# Editing a minibinder against a Thermofilum hydrogenase maturation protease

Target, the hydrogenase maturation protease from Thermofilum: MPRAVIIGLGNRLAGDDAFGVLAAEALRECGAPAETVELEVFEAVELLRGAEKAIVVDVVSTEWGNLGEVVALEVLFENIDAEIFRGLWAHRVTPVQLLATAWGVGAFRGKAWVVGVVSDQLEFLSSVSQRTASSFRKVCEVISGLLPELHVDCSCAEKEFSRKLAQPLL

Starting binder: SKEKMIKETIDRINELTNSDDADEKPTKDTIIILVFYLHQLYQKLKDEEILEFYKDSAKKAKDKEIKELYEEFINQ

Backbone model:
Amino acid sequence: MPRAVIIGLGNRLAGDDAFGVLAAEALRECGAPAETVELEVFEAVELLRGAEKAIVVDVVSTEWGNLGEVVALEVLFENIDAEIFRGLWAHRVTPVQLLATAWGVGAFRGKAWVVGVVSDQLEFLSSVSQRTASSFRKVCEVISGLLPELHVDCSCAEKEFSRKLAQPLL
Amino acid sequence: SKEKMIKETIDRINELTNSDDADEKPTKDTIIILVFYLHQLYQKLKDEEILEFYKDSAKKAKDKEIKELYEEFINQ
């Protein structure tokens, strides 16, 4: 089985920007190889080292679609461009910037995707919006389709994600 | 270790900068990405090796955009 890693990116305290982190935690509790990155790009580089497939889960701007829409973007490392970095925002570290860094240093040479939920609700000390939260099942199904070898349990993950949403921010 | 990541990143920037295809867009973009990454490491770690690397690299840089990026980060 090829080694795969799922990385949830975000900021727990910034509204929908928490989505990727909570999603990865829910997936991990259900047995998926999922990790969270909130602040440090170099930690993500080490998580990616030697992986054959990677998925970065995050929110993406309305440039990519309608609010709440789930998008899956394969990263084509040969065509990386500074303008592409400016097209993906939400927090200090973007999914493409993270993946491109790992590729650039030579740590990662696999296939990678960004699986994103379109959002514009990043208010400090707010929780994940209902619209973005309701997209988790679709996110999990997209991940399962991209990494079928993981046999992701989306029923388990959806339950765990709902429990994490009910937890206080602080 | 973080020191190992700094060295790995600096070594990679130097390798790409000295390559025959350094002026080609994929290689140049990779150099720029790694210079941004090294600056993020500097902001977290304040390792003087990074600042010394920027000063030396700014003197040697042949590409104007890359030279200006090094100079910008020396002053931050």

Every structure and outcome here comes from computational prediction, and none from a binding experiment.

## Step 1: Y37→L

What does Y37→L, in the binder's second helix, do to the starting design, our initial reference?

Result: The design ranks worse, so the reference stands. Y37 rests against the target's F42 and T101. Leucine keeps T101 but trades F42 for V41, which suggests that a broad aromatic ring suits the surface beside F42 better than a smaller, branched side chain.

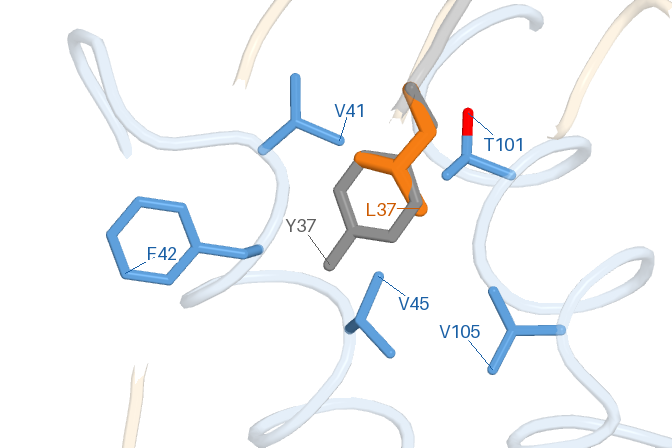
Y37→L beside target V41, F42 and T101, with the old side chain gray, the new one orange and target residues blue. The close-ups each come from a single predicted structure, whose polar contacts are dashed; a bond that most other predictions lack is treated as absent in the text.

## Step 2: M5→Y + T9→N + R12→L + I33→V

How does the binder fare with M5→Y + T9→N + R12→L in helix 1, plus I33→V in helix 2?

Result: It falls far behind in the prediction, and the edits are dropped. In the reference, M5 lies against target F42, T9 grazes V105, and I33 covers F85 and A100. R12 touches V105 and hydrogen-bonds to the target backbone at G104, a bond leucine's side chain cannot make. The variant has no reliable placement on the target, and no single edit can be blamed.

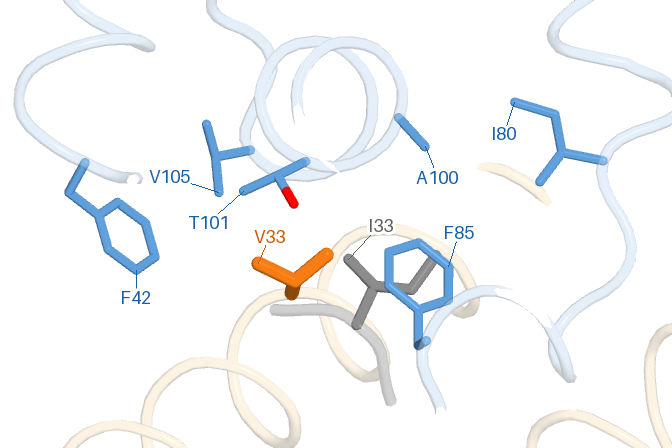
I33→V with target F85, A100 and T101.

## Step 3: L34→F

What follows from L34→F in helix 2?

Result: The modelled interface deteriorates sharply, and leucine stays. L34 sits against the target's G104 and V105, whereas the phenylalanine variant cannot be positioned with confidence. Glycine lets a partner come very close to the backbone, so the larger, rigid ring probably lacks room.

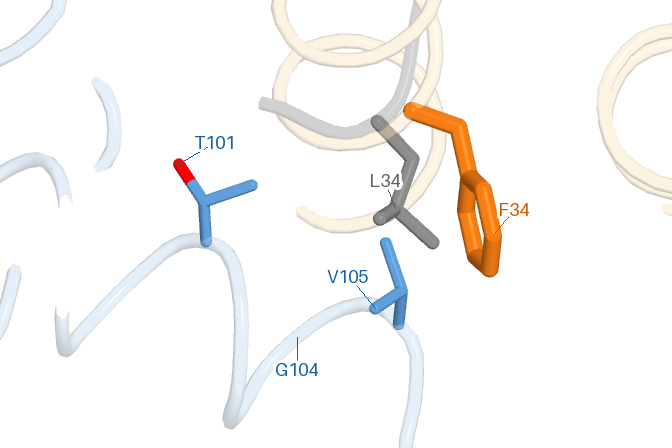
L34→F with target T101, G104 and V105.

## Step 4: R12→A + P26→K + Y37→I

Where does R12→A + P26→K + Y37→I, spanning helices 1 and 2, leave the design?

Result: It ranks far worse, and the reference is unchanged. Alanine gives up the side chain that bonds to target G104, and isoleucine removes the ring lying on F42 and T101. Binder P26 has no lasting target contact to lose. No dependable complex emerges, so the separate effects remain unknown.

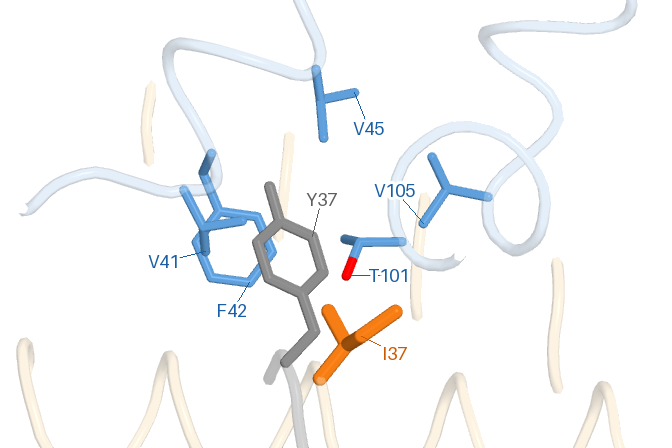
Y37→I with target V41, F42 and T101.

## Step 5: D29→K

What does the charge reversal D29→K, early in helix 2, bring?

Result: It is predicted to diminish binding greatly and is discarded. Binder D29 lies near the target's D81, also negative, so a positive charge might seem a natural partner. Yet the variant's placement becomes uncertain, and the contacts do not explain why. Opposite charges alone are no guarantee of a fit.

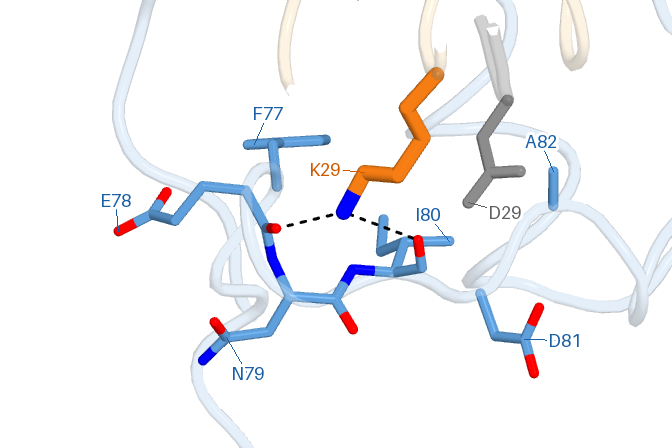
D29→K with target I80, D81 and A82.

## Step 6: F36→Y

How does the design respond to F36→Y in helix 2?

Result: It comes out ahead in the prediction and becomes the reference. F36 has no consistent contact with the target, while Y36 settles against F85, R86 and W89. Tyrosine keeps the ring and adds a hydroxyl, a combination that plausibly suits a patch mixing aromatic side chains with a charged arginine.

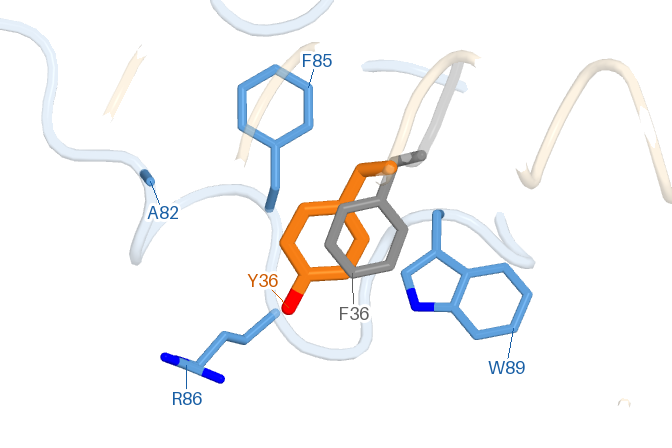
F36→Y with target F85, R86 and W89.

## Step 7: T17→E + D29→N + T30→L + H39→F

What happens with T17→E in helix 1 and D29→N + T30→L + H39→F in helix 2?

Result: The design ranks worse, and the reference holds. N29 removes the charge near target D81 and hydrogen-bonds to the backbone at I80 and A82. T30 sits against target G104, but L30 only brushes it and W103. Binder position 39 touches W89 either way, and position 17 stays off the interface.

Elsewhere, binder Y37 gains target V105 and Q43 gains W89, while K25 loses its salt bridge to D81. The looser fit at position 30 may contribute, though it is not tested alone.

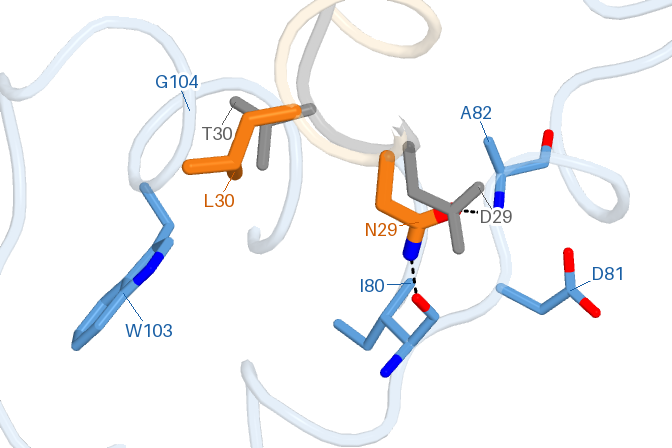
D29→N + T30→L with target I80, D81, A82, W103 and G104.

## Step 8: K4→F + D29→N + Q40→M + L41→M

What is the effect of K4→F in helix 1 with D29→N + Q40→M + L41→M in helix 2?

Result: The modelled interface improves, and this becomes the reference. Where Q40 touches only target W89, M40 reaches V41, F42, L88 and W89; a flexible, nonpolar side chain seems well matched to that hydrophobic cluster. M41 keeps leucine's contact with F42. F4 skims target E46 and R49, and N29 lightly touches I80 and A82.

Binder Y36 also gains a hydrogen bond to target R86, Q43 meets W89 and K44 meets F42. Binder I33 leaves A100, and the salt bridges from binder K25 to D81 and binder E65 to R86 disappear. The credit belongs to the edits as a group.

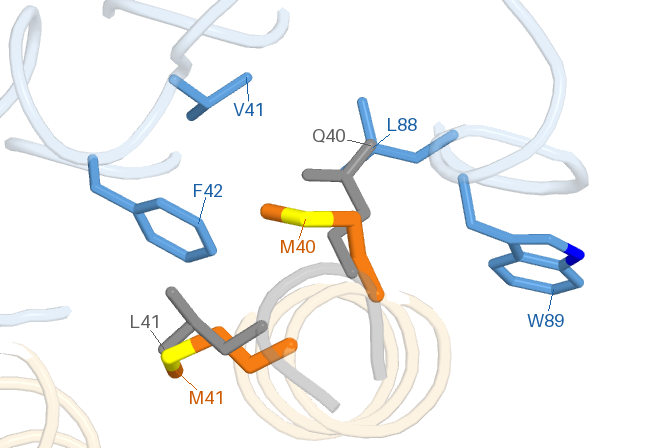
Q40→M + L41→M with target V41, F42, L88 and W89.

## Step 9: D20→K + V35→I + L45→F

How does the binder do with D20→K in a loop and V35→I + L45→F in helix 2?

Result: The set is predicted to boost binding and is carried into the reference. F45 reaches the target's F42, which L45 does not steadily touch, and binder Y37 picks up V41. Positions 20 and 35 make no regular target contact before or after. Packing between the phenylalanine rings is a plausible cause, but indirect effects of the other edits cannot be excluded.

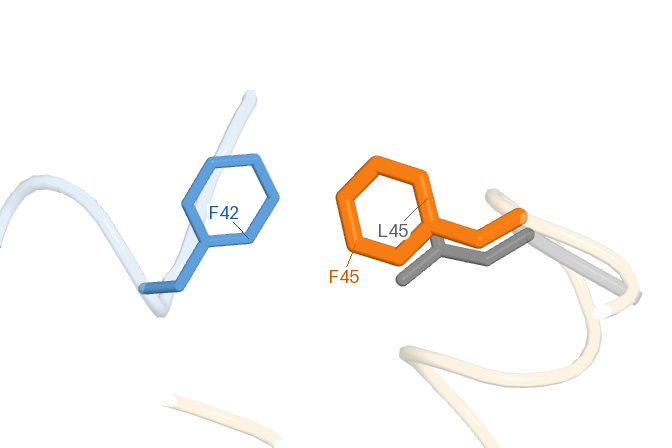
L45→F with target F42.

## Step 10: E8→M

What comes of E8→M in helix 1?

Result: The design ranks far worse, so glutamate remains. E8 forms a salt bridge with target R49 and touches V105, although it also sits near the negative E46. Methionine keeps only the V105 contact, and binder Y37 slips off V41. The salt bridge appears to be worth more than relief from the nearby like charge.

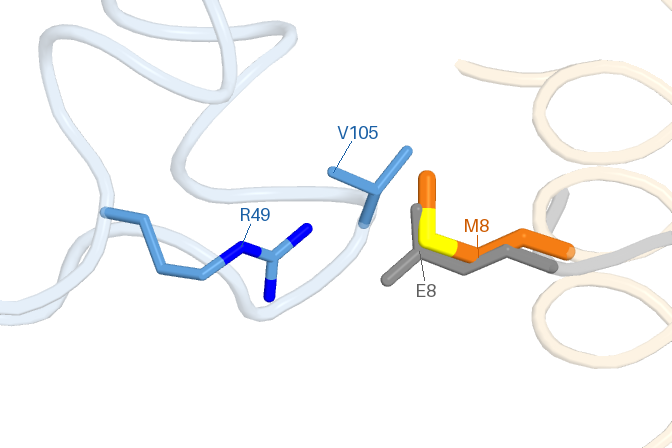
E8→M with target R49 and V105.

## Step 11: R12→M + I32→A + Y37→L + Q43→R

What does R12→M in helix 1 do alongside I32→A + Y37→L + Q43→R in helix 2?

Result: The design comes out far behind in the prediction and is set aside. All these positions touch the target in the reference: R12 at G104 and V105, I32 at A82, Y37 at V41, F42 and T101, and Q43 at W89. The variant has no trustworthy bound arrangement. Y37→L ranks worse alone in step 1 and may contribute here too.

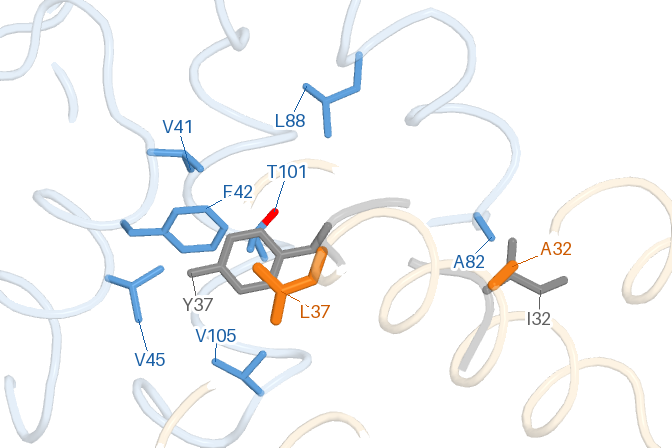
Y37→L + I32→A with target V41, F42, A82 and T101.

## Step 12: T30→Y + I33→Q + L34→R

How does helix 2 take T30→Y + I33→Q + L34→R?

Result: The modelled interface deteriorates severely, and the reference is kept. T30 and L34 lie against target G104, with L34 also on V105, while I33 covers A82 and F85. Larger or more polar side chains probably suit this close, nonpolar surface poorly, but the variant's position is too uncertain to show which edit matters most.

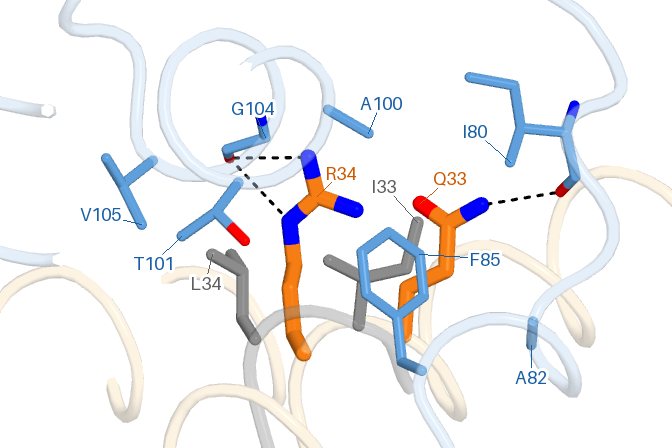
I33→Q + L34→R with target A82, F85, G104 and V105.

## Step 13: F73→V

What difference does F73→V make in helix 4?

Result: The design ranks about the same, and the reference retains F73. That ring leans on the target's W89, which the shorter valine hardly reaches. The contact seems dispensable, perhaps because binder Y36, H39, M40 and Q43 already surround W89.

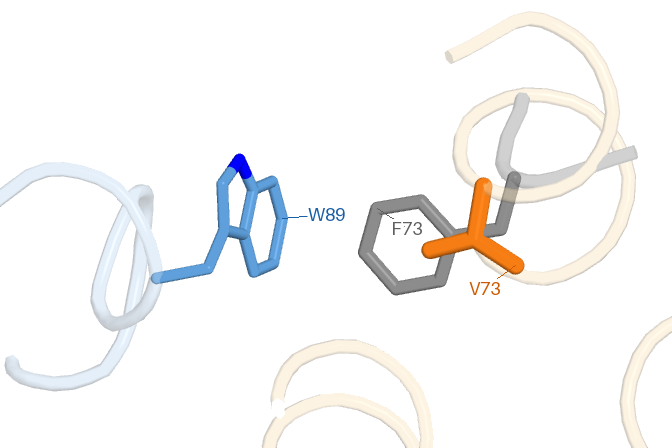
F73→V with target W89.

## Step 14: I33→R

What happens when helix 2 carries I33→R?

Result: The edit is predicted to diminish binding steeply and is not kept. I33 fits against the target's A82 and F85, and with arginine the binder finds no convincing position. A long, charged side chain is probably hard to accommodate on this nonpolar patch. The valine and glutamine variants also rank far worse, though both include other edits.

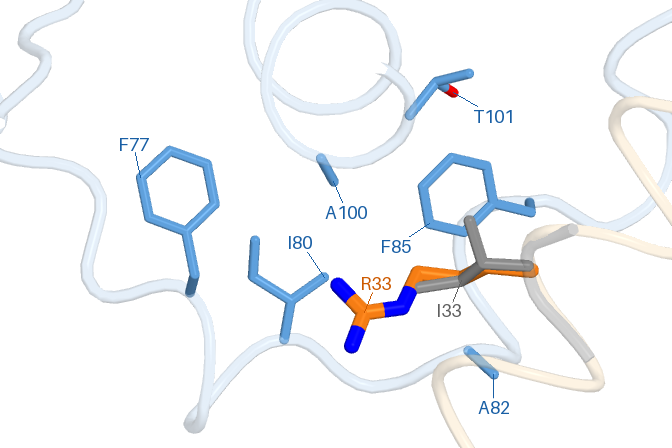
I33→R with target A82 and F85.

## Step 15: F4→K

What does F4→K, restoring the original residue in helix 1, change?

Result: The design comes out roughly level in the prediction, and F4 stays. Phenylalanine rests on target R49, while lysine makes no sustained contact. This suggests that the ring adds little and that the gain in step 8 comes mainly from the other edits.

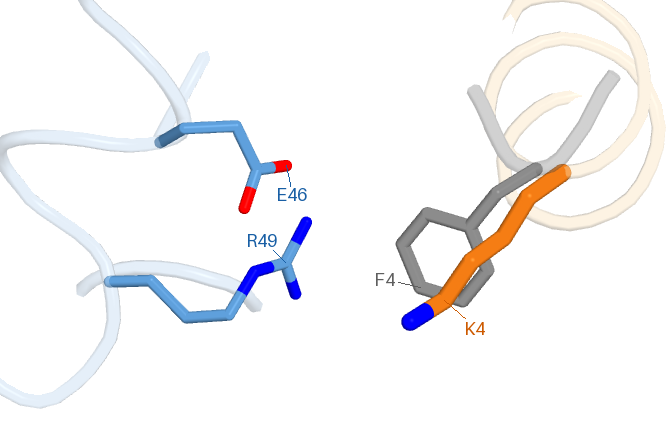
F4→K with target E46 and R49.

## The final design

The best design is the reference from step 9, which ranks far better than the start and has a confidently predicted interface. It carries K4→F + D20→K + D29→N + V35→I + F36→Y + Q40→M + L41→M + L45→F.

Final binder: SKEFMIKETIDRINELTNSKDADEKPTKNTIIILIYYLHMMYQKFKDEEILEFYKDSAKKAKDKEIKELYEEFINQ

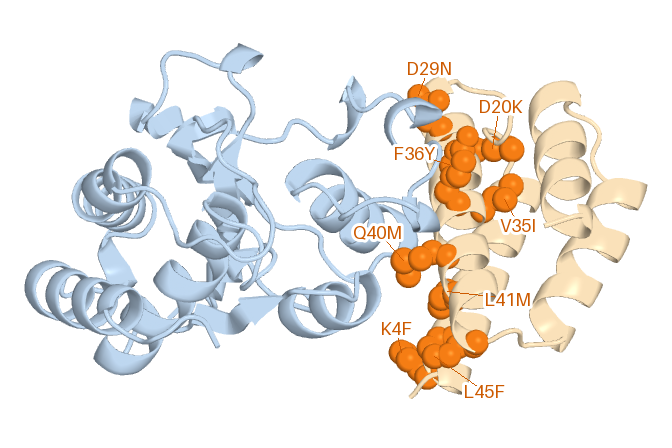
The whole final complex, with the target pale blue, the binder pale orange and side chains that differ from the start as orange spheres.

## What this target wants

The predictions favor a largely hydrophobic face on binder helix 2. Tyrosine at 36 suits the target's F85, R86 and W89, and tyrosine at 37 spans V41, F42 and T101. Isoleucine at 33 fits A82 and F85, while leucine at 34 fits G104 and V105. Methionine at 40, against V41, L88 and W89, and phenylalanine at 45, against F42, are supported only as parts of combined edits.

On helix 1, the predictions favor glutamate at 8, paired with target R49. R12, bonded to the backbone of target G104, also looks worth keeping, although it is never changed alone. Binder positions 4 and 73 appear more forgiving.

The models argue against lysine at binder position 29, arginine at 33, loss of the charge at 8 or the ring at 37, and added bulk facing target G104, most clearly at position 34.